# Side-chain chemistry at a minibinder interface with RsbW

A surface that sets acidic and basic side chains beside exposed hydrophobic ones asks a binder to pair charges and cover nonpolar groups within a small area. The largely helical site examined here, on the serine-protein kinase RsbW from Actinokineospora, posed that problem for a 66-residue minibinder. All structures were predicted, and each outcome came from comparing computed interfaces, not from measurement.

Target sequence: MDRPPGRVRRAEDGSSSTMTDSDRGVYDGGVPDNRAATAAPRAGFTPAVDDRIRLRFAADLLNLPVVRSVAGTVAALQDHDIDAISDFKLAVDEVCSTLITRAVPGSELECSFVRDGDLVCFEAAATTAAEVVVDTSSFGWRVLTTLTDRVDSWAGPGPDGQPTLHIYIARGRTGGTA

Starting binder sequence: DDDDEDEKEIKYWEYLLDQLEEHLALYKKSGSKRGKERAKIVEKFVDEGEKEFFKFLEKRKKKKKK

In the starting model, binder helix 1 ran along the target's Asp93, Glu94 and Leu90. Helix 2 reached the acidic Asp81, Asp83 and Asp87 and a largely nonpolar patch around the target's Phe139. Each trial was made from, and compared with, the best design so far.

## Helix 1 and the acidic surface

Trial 1, Y15R, improved predicted binding. The binder's Tyr15 had packed against the target's Leu61, Leu64, Asp93 and Ser97, with hydrogen bonds to Arg68 and Asp93. Arginine still touched both leucines, hydrogen-bonded to Ser97 and formed a salt bridge with Asp93, which probably outweighed its proximity to the like-charged Arg68. The mutation was carried forward.

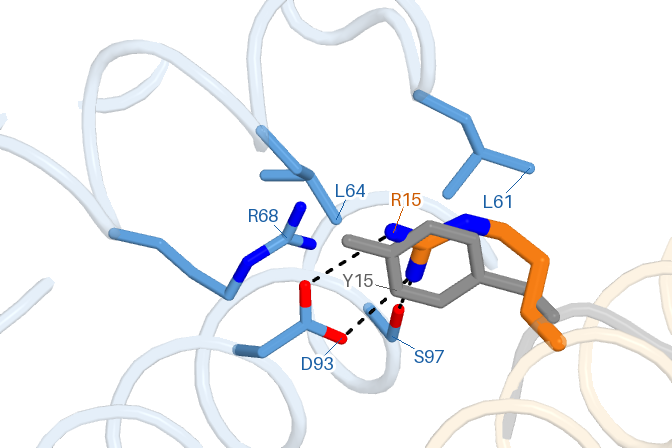
Y15R beside the target's Leu61, Leu64, Arg68, Asp93 and Ser97, with the old side chain gray, the new one orange and target residues blue. Dashes in these pictures mark polar contacts in a single prediction; the text counts only contacts that most of the models share.

In trial 2, L16N+Q19M+Y27R+K33Y sharply reduced predicted binding and was discarded. The binder's Leu16 had packed on the target's Glu94 and Phe139, whereas asparagine offered only a hydrogen bond to Glu94. Binder Met19 lay against target Arg68 and Leu90, binder Arg27 traded hydrogen bonds for salt bridges with Asp83 and Asp87, and position 33 stayed out of contact. Lost nonpolar cover on Phe139 was a plausible cause, although no mutation was isolated.

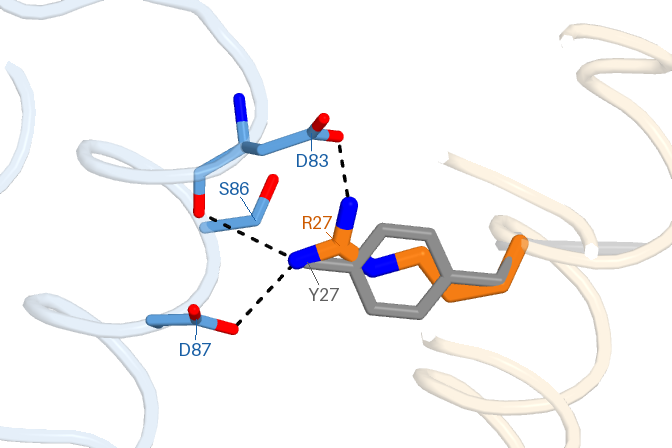
Y27R near the target's Asp83, Ser86 and Asp87, with the old binder laid onto the new pose.

Trial 3, K11I+Y12K+L16R+Y27R, ranked lower and was not kept. The binder's Ile11 packed on the target's Leu61, and binder Arg16 paired with Glu94 while still touching Phe139. However, replacing the binder's Tyr12 removed its hydrogen bond and packing with Glu94, and binder Arg27, again paired with the aspartates, came near the target's Arg171. The added salt bridges apparently did not offset the other changes.

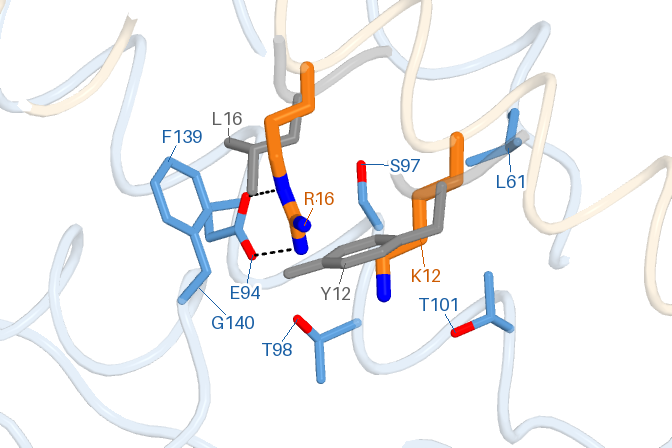
Y12K and L16R with the target's Glu94, Ser97, Thr101 and Phe139.

## Helix 2, between the nonpolar patch and the aspartates

F45V, in trial 4, left predicted affinity essentially unchanged and was set aside. The binder's Phe45 had covered the target's Phe139, Arg142, Val143 and Thr146, while the shorter valine reached only Phe139 and Thr146. New packing by binder Leu16 on Val143 and binder Leu17 on Phe139 may have compensated.

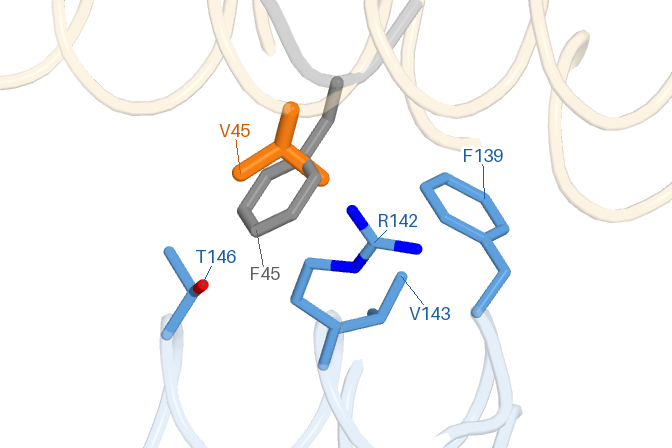
F45V facing the target's Phe139, Arg142, Val143 and Thr146.

With F45L in trial 5, predicted affinity increased, and the mutation was retained. Leucine kept the same target partners as phenylalanine, and the binder's Leu20 gained contact with the target's Val143. Leucine was perhaps long enough to span the patch, unlike valine, yet easier to accommodate than an aromatic ring.

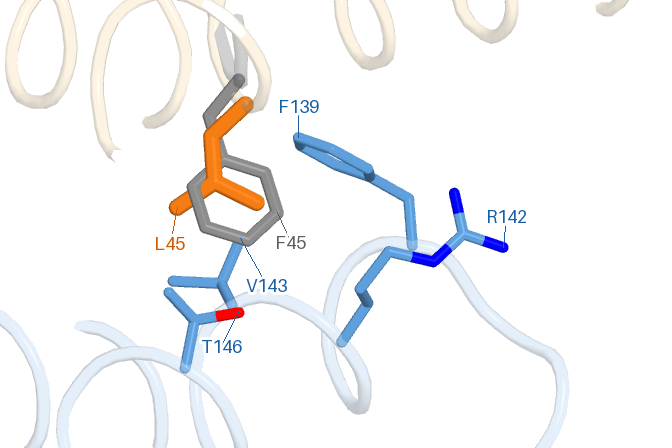
F45L against the target's Phe139, Arg142, Val143 and Thr146.

Trial 6, R38K, ranked about the same, so the binder kept Arg38. Both side chains formed a salt bridge with the target's Asp87 and lay near its Arg171, suggesting that either cation could serve.

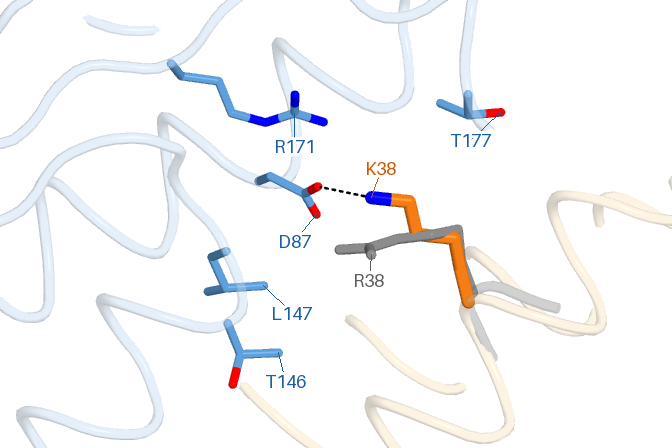
R38K near the target's Asp87 and Arg171.

In trial 7, V42F made no appreciable difference to predicted binding and was not adopted. The binder's Val42 had no steady target contact, whereas phenylalanine reached the target's Thr146 and Leu147. Meanwhile, binder Tyr27 lost its hydrogen bond to the backbone of target Asp83. Extra nonpolar contact alone did not raise the ranking.

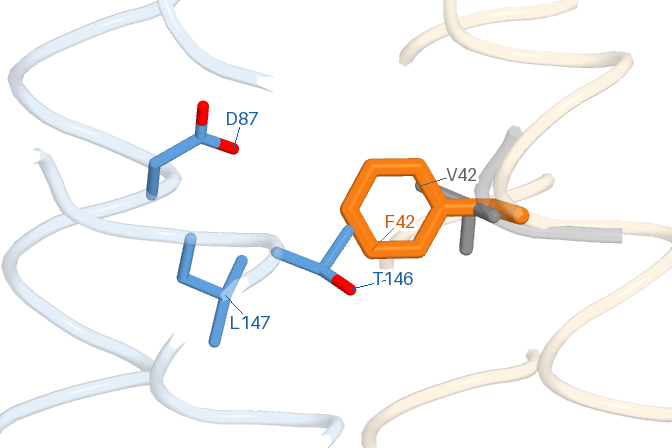
V42F beside the target's Asp87, Thr146 and Leu147.

Trial 8, K8N+Y12N+Q19Y+L45V, ranked far lower and was dropped. The pose shifted, and the binder's Asn8 made no steady contact. Binder Asn12 only grazed the target's Glu94 and Ser97, where tyrosine had packed. Binder Tyr19 leaned on Arg68 and Leu90 without glutamine's hydrogen bond to Asp93, and binder Val45 fell short of Arg142 and Val143. Shortening positions 12 and 45 together may have weakened both helices' hold, but the effects could not be separated.

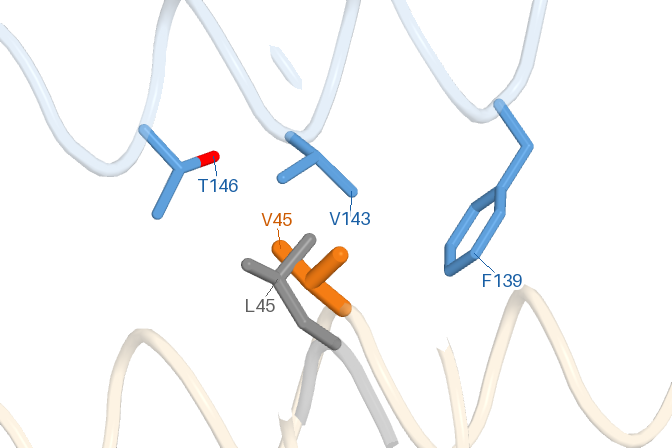
L45V with the target's Phe139, Val143 and Thr146, the old binder laid onto the new pose.

Predicted binding was unchanged by R34N in trial 9, and arginine stayed. The binder's Arg34 had formed salt bridges with the target's Asp81 and Asp83, while asparagine hydrogen-bonded to Asp83. These charge pairs probably contributed little net benefit, as is common where water competes for them.

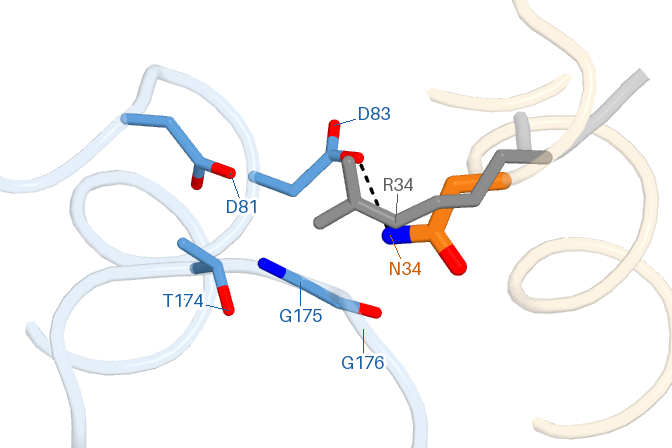
R34N near the target's Asp81, Asp83 and Gly175.

## Around the target's Phe139 and Leu90

Trial 10, W13I, decreased predicted affinity and was rejected. The binder's Trp13 had packed against the target's Phe139, with which isoleucine made no steady contact. Binder Leu45 also lost touch with that ring, although binder Leu17 gained it. A smaller aliphatic side chain may have covered this edge of the patch poorly.

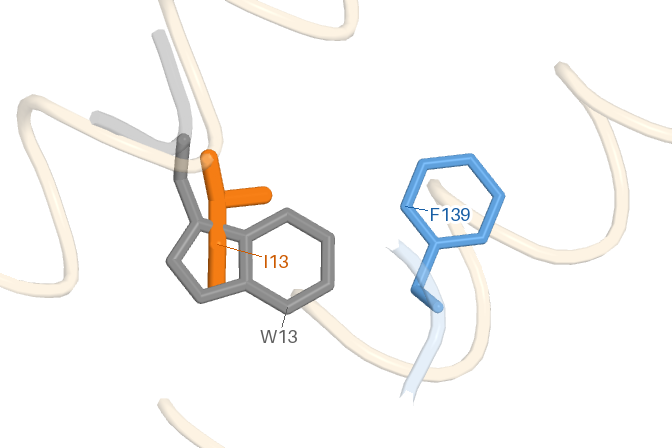
W13I beside the target's Phe139.

Trial 11, Q19M+L26Y+Y27N+V42F, ranked higher, and all four mutations were carried forward. The binder's Met19 packed on the target's Leu90 and Asp93, giving up glutamine's hydrogen bond to the latter, and binder Phe42 reached Leu147. Binder Asn27 lost tyrosine's hydrogen bonds to Asp83 and Asp87, while Tyr26 stayed off the interface. In the shifted pose, binder Tyr12 gained packing on target Thr101 and binder His23 a hydrogen bond to Ser86. No single mutation could be credited, since V42F alone had been neutral and Q19M had also appeared in a much lower-ranked combination.

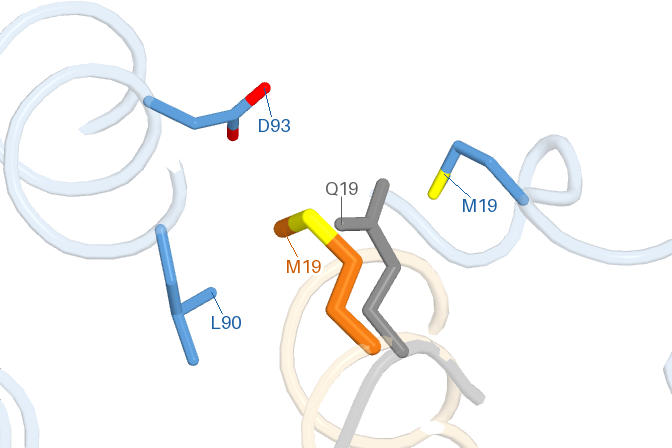
Q19M with the target's Leu90 and Asp93, the old binder laid onto the new pose.

E48L, in trial 12, left predicted binding about level and was not kept. The binder's Glu48 had touched the target's Phe139 and formed a salt bridge with Arg142. Leucine packed against both in a shifted pose, so nonpolar contact may have stood in for the charge pair.

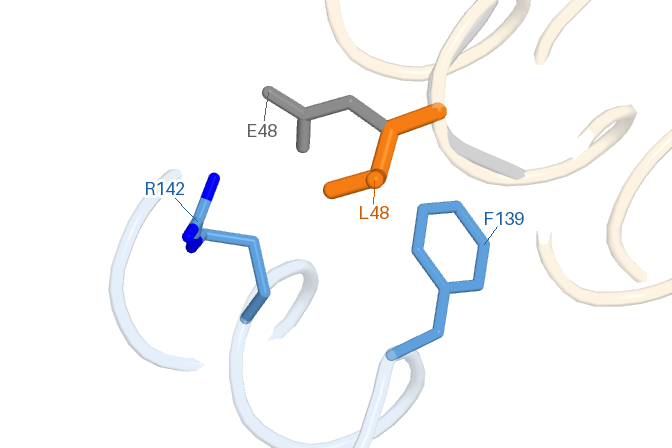
E48L next to the target's Phe139 and Arg142.

## The margins of the interface

In trial 13, K59E had no clear effect on predicted affinity and was set aside. Neither side chain at binder position 59 contacted the target steadily, consistent with tolerance of the charge reversal, although the pose moved.

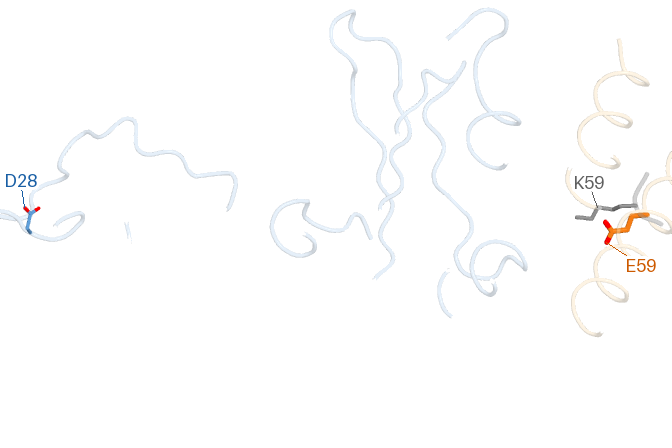
K59E with the target's Asp28.

Trial 14, W13Y, ranked about equally, and the binder kept Trp13. Tyrosine barely reached the target's Phe139, the pose shifted, and binder Leu45 again lost that contact. An aromatic ring may suit this position, but the contacts did not explain why tyrosine was tolerated when isoleucine was not.

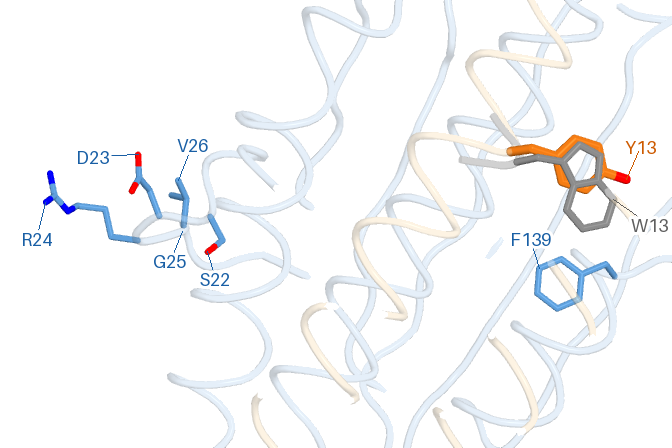
W13Y near the target's Arg24 and Phe139.

Predicted affinity held steady with H23Q in trial 15, which was not adopted. Glutamine preserved the hydrogen bond from binder position 23 to the target's Ser86 but lost histidine's packing on Leu90. The binder's Leu20 met Leu90 in the altered pose, possibly making up the difference.

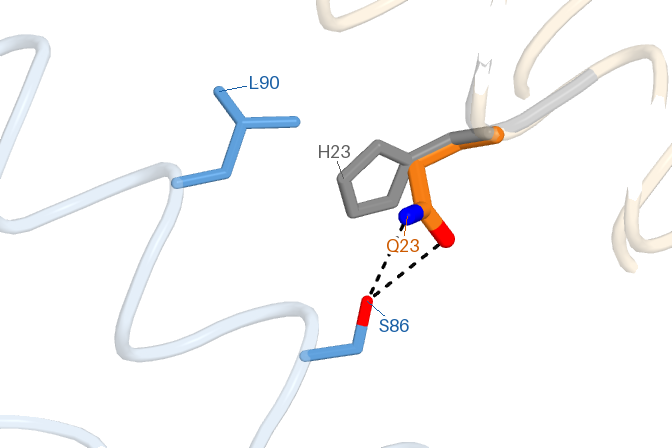
H23Q beside the target's Ser86 and Leu90.

For L17N, in trial 16, predicted binding was unchanged, and leucine remained. The binder's Leu17 had no steady target contact and asparagine only brushed the target's Phe139, so there was probably little to lose despite a change of pose.

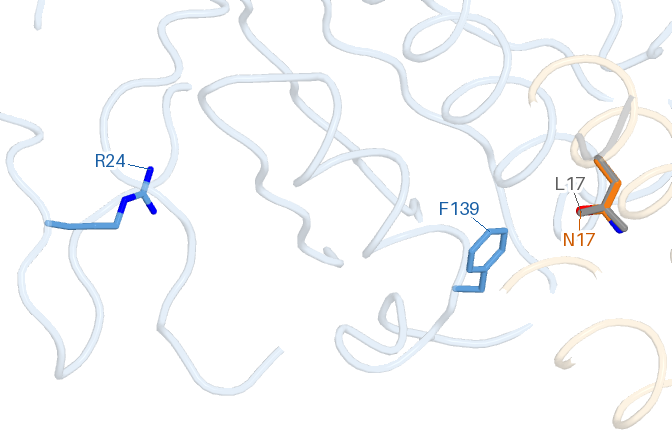
L17N near the target's Arg24 and Phe139.

## The target's Asp93 and Arg68

Trial 17, R15Y, reduced predicted binding and was discarded. Tyrosine packed on the target's Leu64 and Asp93 and hydrogen-bonded to Arg68 and Asp93, but the salt bridge was gone. The pose shifted, and the binder's Lys11, Tyr12 and Met19 lost packing on the target's Leu61, Thr101 and Asp93, respectively. Arginine thus outranked tyrosine in two different backgrounds, supporting the value of a charged partner for Asp93.

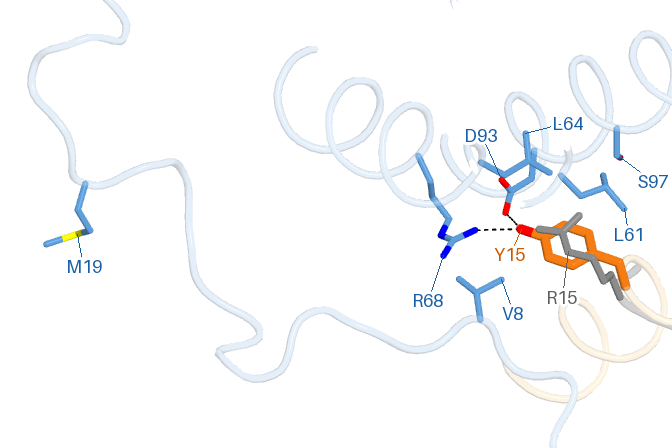
R15Y among the target's Leu61, Leu64, Arg68, Asp93 and Ser97.

## The complex as a whole

The best design overall came from trial 11 and carried Y15R+Q19M+L26Y+Y27N+V42F+F45L. It ranked far above the starting binder, with a confidently predicted interface.

Final binder sequence: DDDDEDEKEIKYWERLLDMLEEHLAYNKKSGSKRGKERAKIFEKLVDEGEKEFFKFLEKRKKKKKK

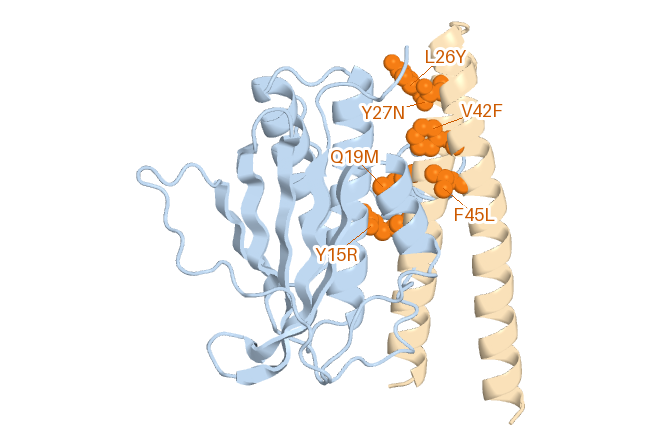
The final complex, with the target pale blue, the binder pale orange and side chains that differ from the start shown as orange spheres.

The predictions favored a binder that paired the target's Asp93 with arginine at position 15 and covered the patch of Phe139, Arg142, Val143 and Thr146 with leucine at position 45. Binder Trp13, Leu16 and Leu20 completed the cover on Phe139, with tyrosine also tolerated at 13. The preferred design placed Tyr12 along the target's Glu94, Ser97 and Thr101, Met19 on Leu90 and Phe42 on Leu147, though none was shown to be beneficial alone. A hydrogen-bonding side chain at binder position 23 suited the target's Ser86, either cation served at 38, and the salt bridges from 34 and 48 were replaceable.

The predictions argued against tyrosine at binder position 15 and isoleucine at 13. Less certainly, because they were tried only in combinations, they disfavored replacing Tyr12 or Leu16 with asparagine or a basic residue, and placing arginine at 27. Adding salt bridges at the expense of established packing brought no predicted gain.